The target is a DUF3870 domain-containing protein.

Target sequence: MKYYDDDTVYFISYAKLPTEISAAALHKVVGIGLIINIKTGRIVDVSCTLLTQEAKDFMKSILVGRNVHEEDVDEIIQTIKQRYHGYAQKAVGVATRGTIERYNTWKIEQEKK

Starting binder sequence: SKAVRFLKRFSPDESDEELEAFIEAAERVAEGDDLELLHSAAVYIVAAADGSPDPEAQEYHAEGFPVNASNELDVDELRRILRKGLELARRLN

Co-folded model of the target and the binder:
Amino acid sequence: MKYYDDDTVYFISYAKLPTEISAAALHKVVGIGLIINIKTGRIVDVSCTLLTQEAKDFMKSILVGRNVHEEDVDEIIQTIKQRYHGYAQKAVGVATRGTIERYNTWKIEQEKK
Amino acid sequence: SKAVRFLKRFSPDESDEELEAFIEAAERVAEGDDLELLHSAAVYIVAAADGSPDPEAQEYHAEGFPVNASNELDVDELRRILRKGLELARRLN
């Protein structure tokens, strides 16, 4: 079992892929979870609900090490747009942004305590 | 159905008819062996549980973390996750 430093937190958010017009179509969803060090802002690890291990490992390779305190979220999302050309590209971008926003909202609330 | 209300928190812009169609499709998927469909349906219901304030739904969401973290879940594990999520959706308000 992987151990994360006491200074890390976990946030996840989900986004829907484009809806297909079909009576039998299931709505597809992707989740992007981020393990973030609250002192440094570094993304330490990524949880990704894409089906294949290669896609999961690729998402880790482009997001681990990015810094949510130092970088504009649009820069992080642009990396996804430039490097991940799967059907889920837009949904991965939306979910990643949602996760960072959940973290930022939580961090602001912690600072008010 | 209650399941429609459960899904509505994650999918507020979907019509009740669309959500009922999803539930019916997910129930049929749970009876089969299609890995991609089982995975898709399981992720959706786990995501919907994240939106529920109910402690039981939150516990289920935490248990569904393997769907979010690992691609090594087989058909049997995904079916179990999906079936448990559908059972909760039918029962919780």

All structures and binding outcomes described here are computational predictions, not measurements.

## Round 1: S11Y, A25L, V67I

Here the binder swaps S11Y, A25L and V67I are predicted to keep binding steady relative to the starting design, the first baseline. In a binder loop, Ser11 hydrogen-bonds to target Lys16. Tyr11 instead packs against target Lys16 and Val29, while binder Phe10 loses both contacts, suggesting that one ring merely displaces another. In helix 2, Leu25 meets target Leu26 as alanine does, and in helix 4, Ile67 gives up a marginal contact with target Thr49. None is kept.

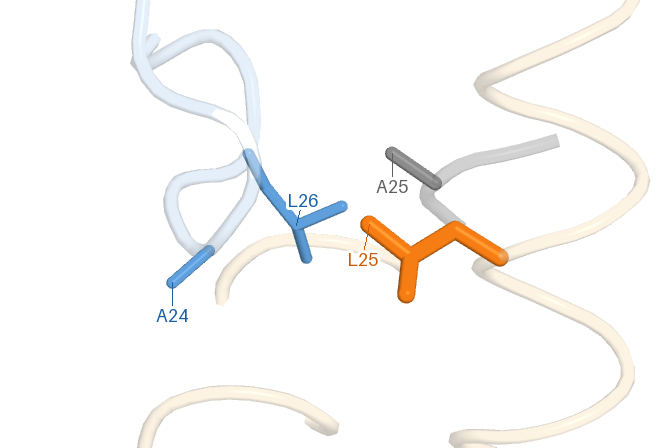
Binder swap A25L beside target Ala24 and Leu26, with the old side chain in gray, the new one in orange and target residues in blue. Dashes in these pictures mark polar contacts in a single prediction; the text counts only contacts that most of the models share.

## Round 2: H39F

The computed binding call for H39F against the target is no change. Histidine and phenylalanine at this helix 3 position both rest against target Thr49 and Leu51. The patch seems to accept a flat ring whether or not it is polar, and the baseline retains His39.

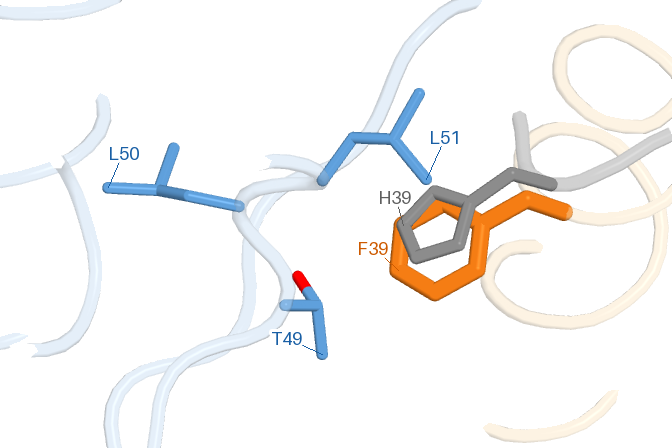
H39F with target Thr49, Leu50 and Leu51.

## Round 3: N71S

Carrying N71S, the modelled complex appears far more stable than the baseline. The binder's loop residue Asn71 hydrogen-bonds to target Gln53 and lies against Gln53 and Lys56, whereas the shorter serine only grazes them. Meanwhile, in helix 4, His61 gains contact with target Ile12, and Phe65 with target Ile12 and Tyr14. A smaller loop residue may let these rings settle onto the target's strands, outweighing the lost hydrogen bond. N71S enters the baseline.

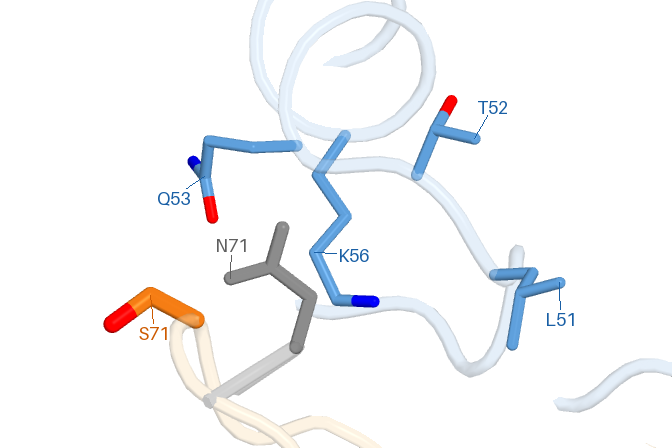
N71S with target Leu51, Thr52, Gln53 and Lys56.

## Round 4: V43A

If V43A is tested, it is expected to come out far behind the baseline. Val43, in binder helix 3, sits against target Val29 and Thr49, but with alanine there the binder cannot be placed reliably on the target. Removing two methyl groups probably leaves a gap in the nonpolar packing. Val43 stays.

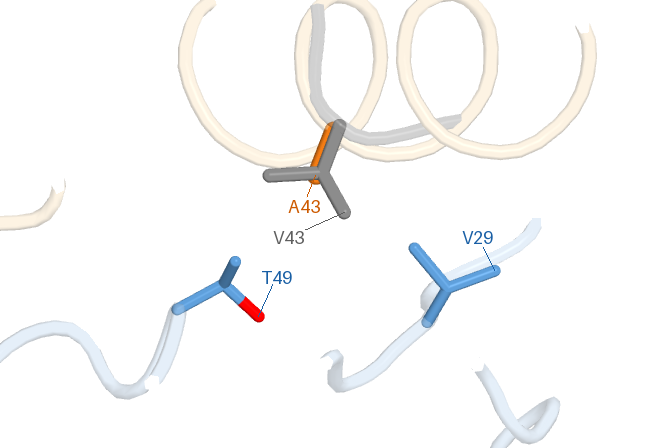
V43A with target Val29 and Thr49.

## Round 5: E17K, N68L, S70A

For E17K, N68L and S70A, the prediction is a probable improvement. In helix 4, Asn68 only brushes target Thr49, while Leu68 packs against it, plausibly because leucine suits the threonine's methyl group. Position 17 in helix 2 has no lasting target contact in either form, and loop position 70 remains at the fringe of target Lys56. Leucine makes the visible difference, although its share cannot be isolated. All three swaps are carried forward.

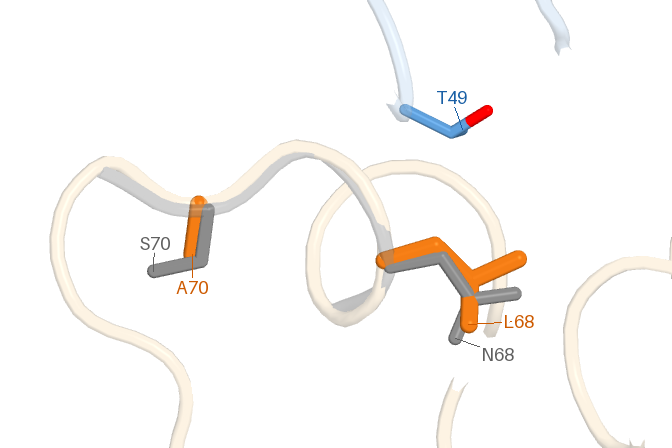
N68L and S70A with target Thr49.

## Round 6: S40N, L73I

Here S40N and L73I are predicted to lower binding sharply. In the baseline, Ser40 of helix 3 skims target Leu26, His27 and Lys28, and the loop residue Leu73 leans on target Leu51. The variant has no dependable bound arrangement, so its contacts cannot explain the loss or assign it to either swap. Both are discarded.

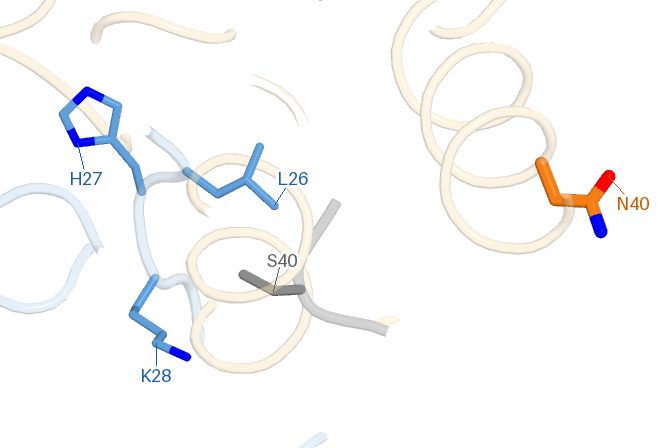
S40N, with the variant laid onto the earlier design's pose, near target Leu26, His27 and Lys28.

## Round 7: L35A, E36N

For L35A with E36N, the computed call is no change in binding. Both shorten helix 3 side chains near target Leu51: position 35 loses its faint contact, and position 36 goes from packing to a light touch. Binder His39 and Val43 lose interactions with target Thr49, but Val43 gains target Tyr14, and the Ala69 backbone hydrogen-bonds to target Lys56. These shifts may cancel, and the baseline stands.

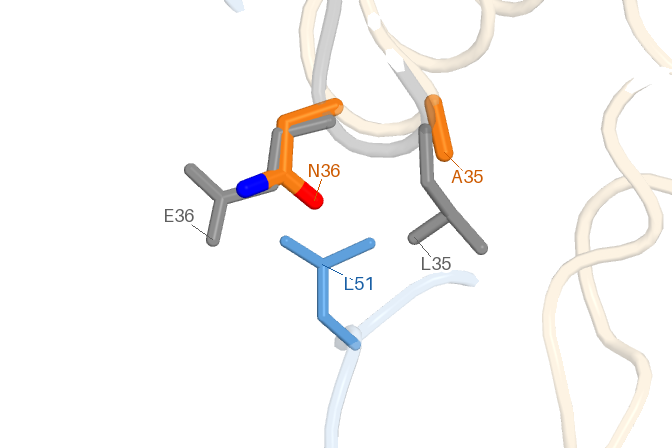
E36N and L35A with target Leu51.

## Round 8: F10S, L68M

With F10S and L68M, the modelled complex appears less stable than the baseline. Phe10, in helix 1, spans target Tyr14, Lys16 and Val29, whereas serine scarcely reaches Lys16. Binder Glu14 also loses its hydrogen bond to target His27. Met68 meets target Thr49 as leucine does. The missing ring is the more conspicuous change, but the more flexible methionine may share the cost. Neither swap is kept.

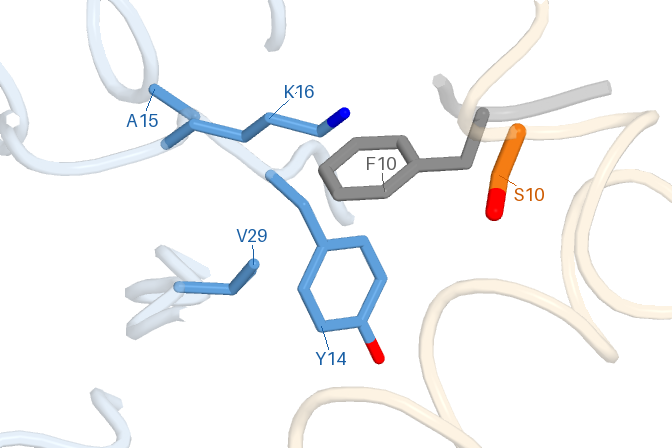
F10S with target Tyr14, Ala15, Lys16 and Val29.

## Round 9: F22R, E36W, A47V

If tested together, F22R, E36W and A47V are expected to fall far behind the baseline. In helix 2, Phe22 lies against target Leu26, while Arg22 instead contacts and hydrogen-bonds to target His27. In helix 3, Trp36 keeps the contact with target Leu51, and Val47 reaches target Val29 as well as Tyr14.

Although binder Ser40 gains a hydrogen bond to target Lys28, binder Leu37, His39 and Tyr44 lose their packing against target Leu26, Thr49 and Val29, respectively. The added bulk may prop helix 3 away from the surface, but no single swap can be blamed. All are dropped.

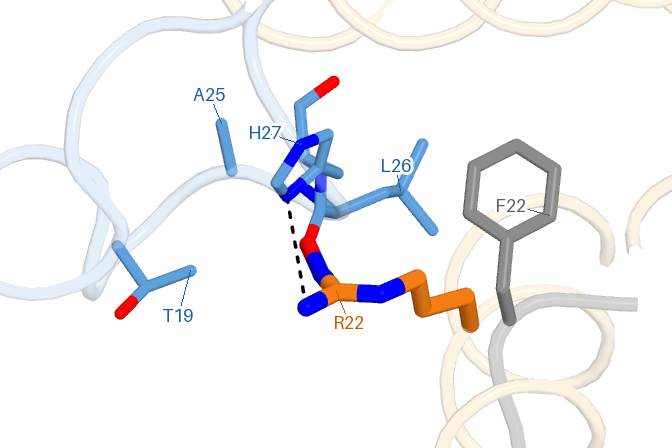
F22R with target Thr19, Ala25, Leu26 and His27.

## Round 10: F22I, H61R

For F22I with H61R, the prediction is a probable impairment. Binder His61 packs against target Ile12 and Tyr14 and hydrogen-bonds to the latter, whereas Arg61 finds no stable partner. Ile22 only skirts target Ala25, Leu26 and His27, in place of phenylalanine's fuller contact with Leu26. Other contacts shift in both directions, and the loss of either ring could account for the result. The baseline is unchanged.

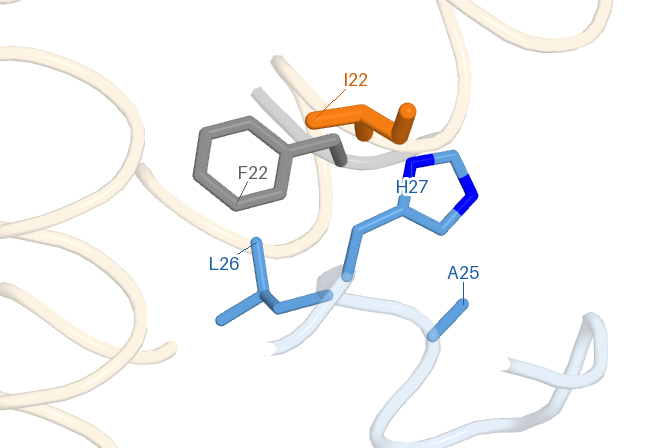
F22I with target Ala25, Leu26 and His27.

## Round 11: H61F

Here H61F is predicted to lower binding greatly. Phenylalanine cannot reproduce histidine's hydrogen bond to target Tyr14, and it hardly touches that residue while losing target Ile12 altogether. Binder Phe65 also leaves target Gly31, and a new hydrogen bond from binder Asp50 to Tyr14 does not make up the difference. Unlike position 39, this site seems to need a compact ring that can also hydrogen-bond. His61 stays.

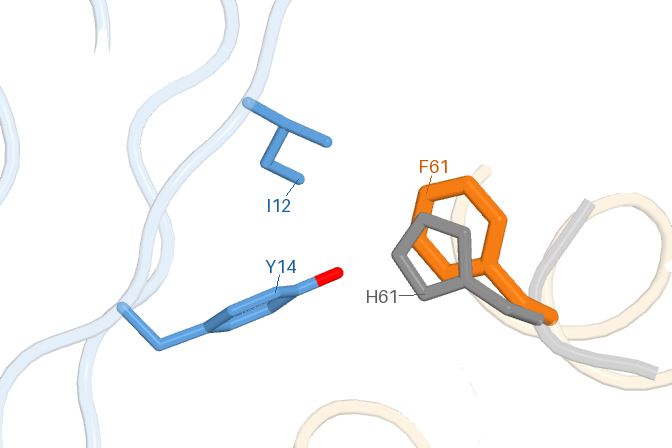
H61F with target Ile12 and Tyr14.

## Round 12: S40N, A62I

The computed binding call for S40N with A62I is no change. Asn40, like serine, only grazes the target loop at His27 and Lys28, and position 62 in helix 4 makes no sustained contact before or after. Binder Phe10 gains target Ala15 and binder Val46 gains target Tyr14, perhaps balancing interactions lost at target Leu26, Thr49 and Leu51. The pair is not adopted, but it suggests that Asn40 alone does not explain round 6.

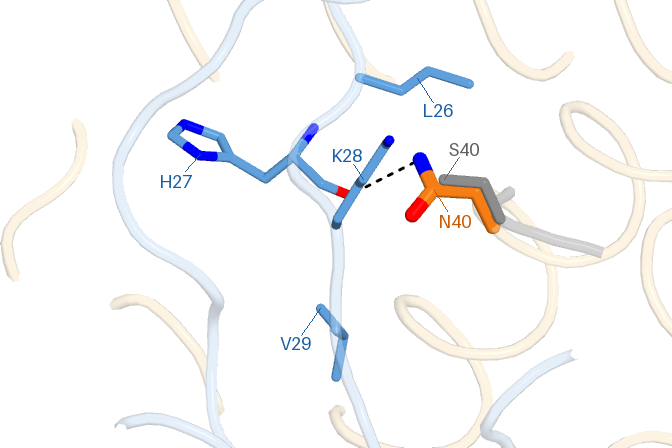
S40N with target Leu26, His27, Lys28 and Val29.

## Round 13: V46I

If V46I is tested, it is expected to come out level with the baseline. The extra carbon at this helix 3 position turns a glancing contact with target Tyr14 into packing. Several binder side chains already surround that tyrosine, so one more may add little. Val46 is retained.

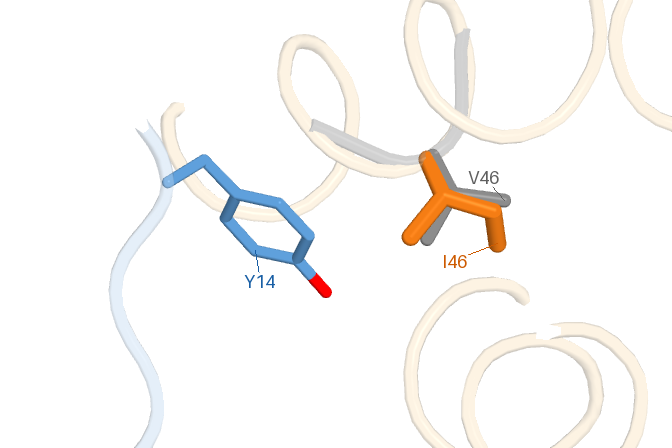
V46I with target Tyr14.

## Round 14: F10R, L35Y

F10R and L35Y are computed to be a probable impairment. Arg10 gives up phenylalanine's packing against target Tyr14, Lys16 and Val29 and brings a positive charge close to target Arg102. Tyr35 makes fuller contact with target Leu51 than leucine does. Lost packing combined with charge repulsion is a plausible cause, though the swaps are not separated. Neither is kept.

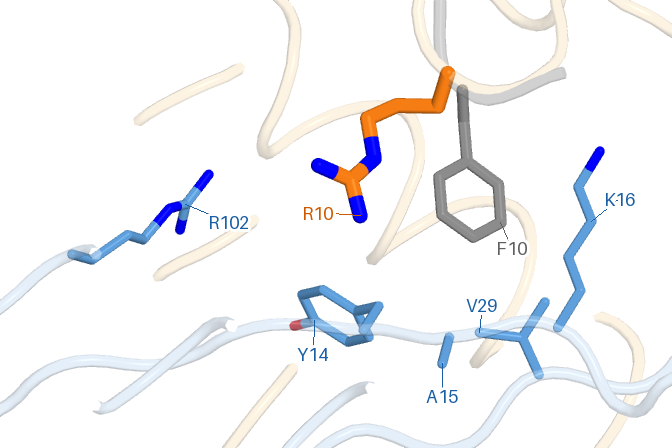
F10R with target Tyr14, Ala15, Lys16, Val29 and Arg102.

## Round 15: F10Y, Y44D, D50R

Carrying F10Y, Y44D and D50R, the modelled complex appears less stable than the baseline. Tyr10 holds target Tyr14 and Val29 but not Lys16. In helix 3, Asp44 trades tyrosine's packing against target His27 and Val29 for contact with Lys28 and hydrogen bonds to the backbone of His27 and Lys28. Arg50 still lies against target Tyr14, but replaces aspartate's salt bridge to target Arg102 with a pairing of like charges.

Binder Glu14 gains a salt bridge to target Lys28, while hydrogen bonds to target Lys16 and His27 are lost elsewhere. The charge reversal and the missing ring are both reasonable suspects, and all three swaps are set aside.

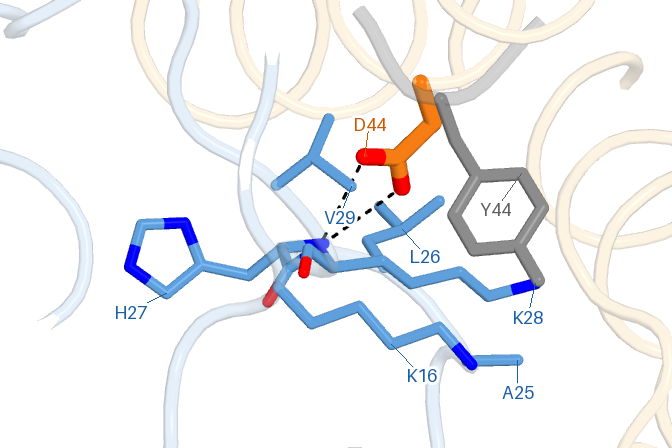
Y44D with target Lys16 and the stretch from Ala25 to Val29.

## Round 16: V29M, S40Y

Here V29M and S40Y are predicted to leave binding steady. Reaching farther than serine, Tyr40 packs against target Ala24 and Lys28 and hydrogen-bonds to the backbone of Leu26. Binder position 29, in helix 2, merely moves its faint contact from target Leu26 to Ala24. Binder Glu14 and Tyr44 gain contact with Leu26 as Leu37 loses it, and interactions with target His27 and Thr49 also lapse. The contacts seem redistributed without net benefit, and the baseline stands.

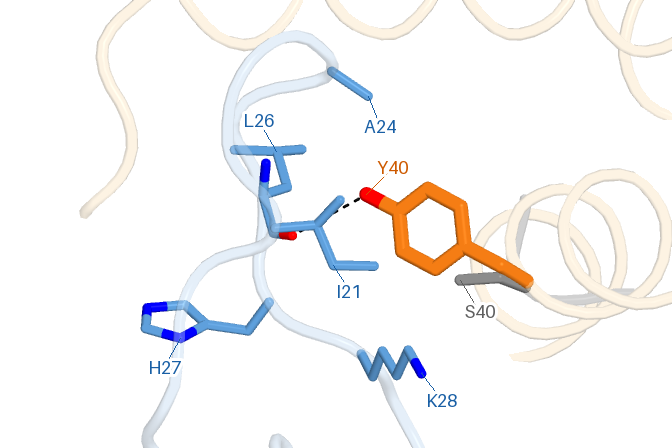
S40Y with target Ile21, Ala24, Leu26, His27 and Lys28.

## Round 17: F10S, A25E, S71R

For F10S, A25E and S71R, the computed call is no change in binding. Ser10 again forfeits the ring's packing. However, Glu25 settles against target Ala24 and Leu26, which alanine only brushes, and Arg71 extends beyond serine's reach to pack against target Gln53 and form a salt bridge with Asp57. These gains may offset the missing ring, so Phe10 appears useful but not indispensable. None of the swaps is adopted.

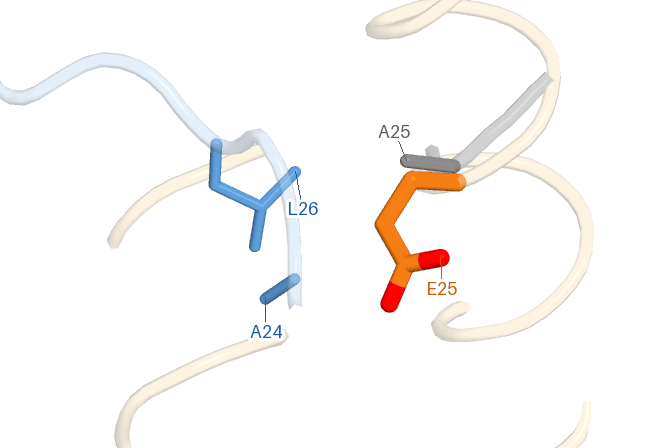
A25E with target Ala24 and Leu26.

## Round 18: S40N, G51L

For S40N with G51L, the prediction is a probable improvement. Asn40 now packs against target Lys28, and binder Leu51 in helix 3 just reaches target Arg102, where glycine has no lasting contact. The binder's Ala69 backbone gains a hydrogen bond to target Lys56, while His39 loses its bond to the backbone of target Thr49 and Leu73 leaves target Leu51. These modest changes do not clearly explain the gain. Since S40N brings no benefit in its other pairings, G51L or the combination may be responsible. Both are kept.

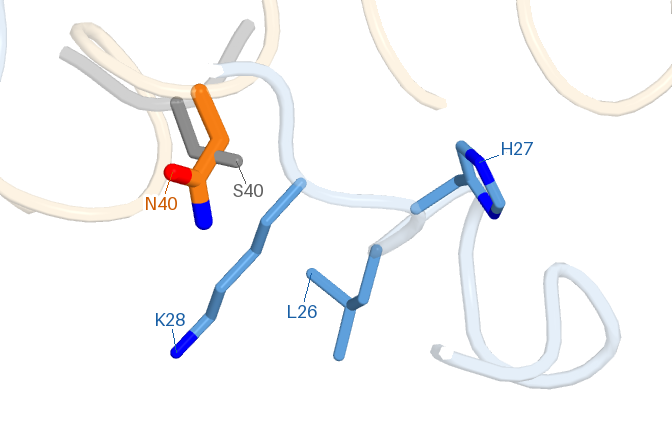
S40N with target Leu26, His27 and Lys28.

## What the predictions favor

The best design carries E17K, S40N, G51L, N68L, S70A and N71S. Its interface is modelled with confidence, and it is predicted to bind far better than the starting design.

Final binder sequence: SKAVRFLKRFSPDESDKELEAFIEAAERVAEGDDLELLHNAAVYIVAAADLSPDPEAQEYHAEGFPVLAASELDVDELRRILRKGLELARRLN

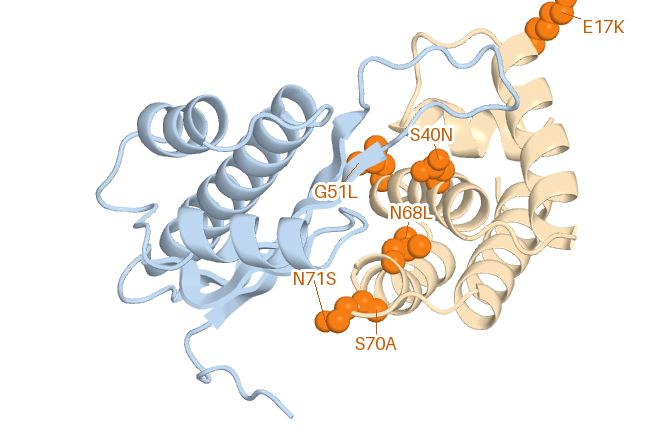
The whole final complex, with the target in pale blue, the binder in pale orange and side chains that differ from the start as orange spheres.

The predictions favor a binder that covers the target's strand residues Ile12, Tyr14 and Val29, along with nearby Thr49, using closely fitted rings and small nonpolar side chains. The clearest preferences are histidine at binder position 61, which packs against and hydrogen-bonds to target Tyr14, and valine at 43. Binder Phe10, Tyr44, Ala47 and Phe65 extend this packing, and Asp50 supplies a negative charge opposite target Arg102. At binder position 71, serine is strongly favored over asparagine, while Leu68, Asn40 and Leu51 are supported only as parts of combinations. Position 39 accepts histidine or phenylalanine, and position 46 valine or isoleucine.

The predictions argue against alanine at binder position 43 and phenylalanine at 61. Less directly, from combined swaps, they disfavor arginine at 61, removal of the rings at 22 and 44, isoleucine at 73, and positive charge at 10 or 50, where it would face the target's Arg102.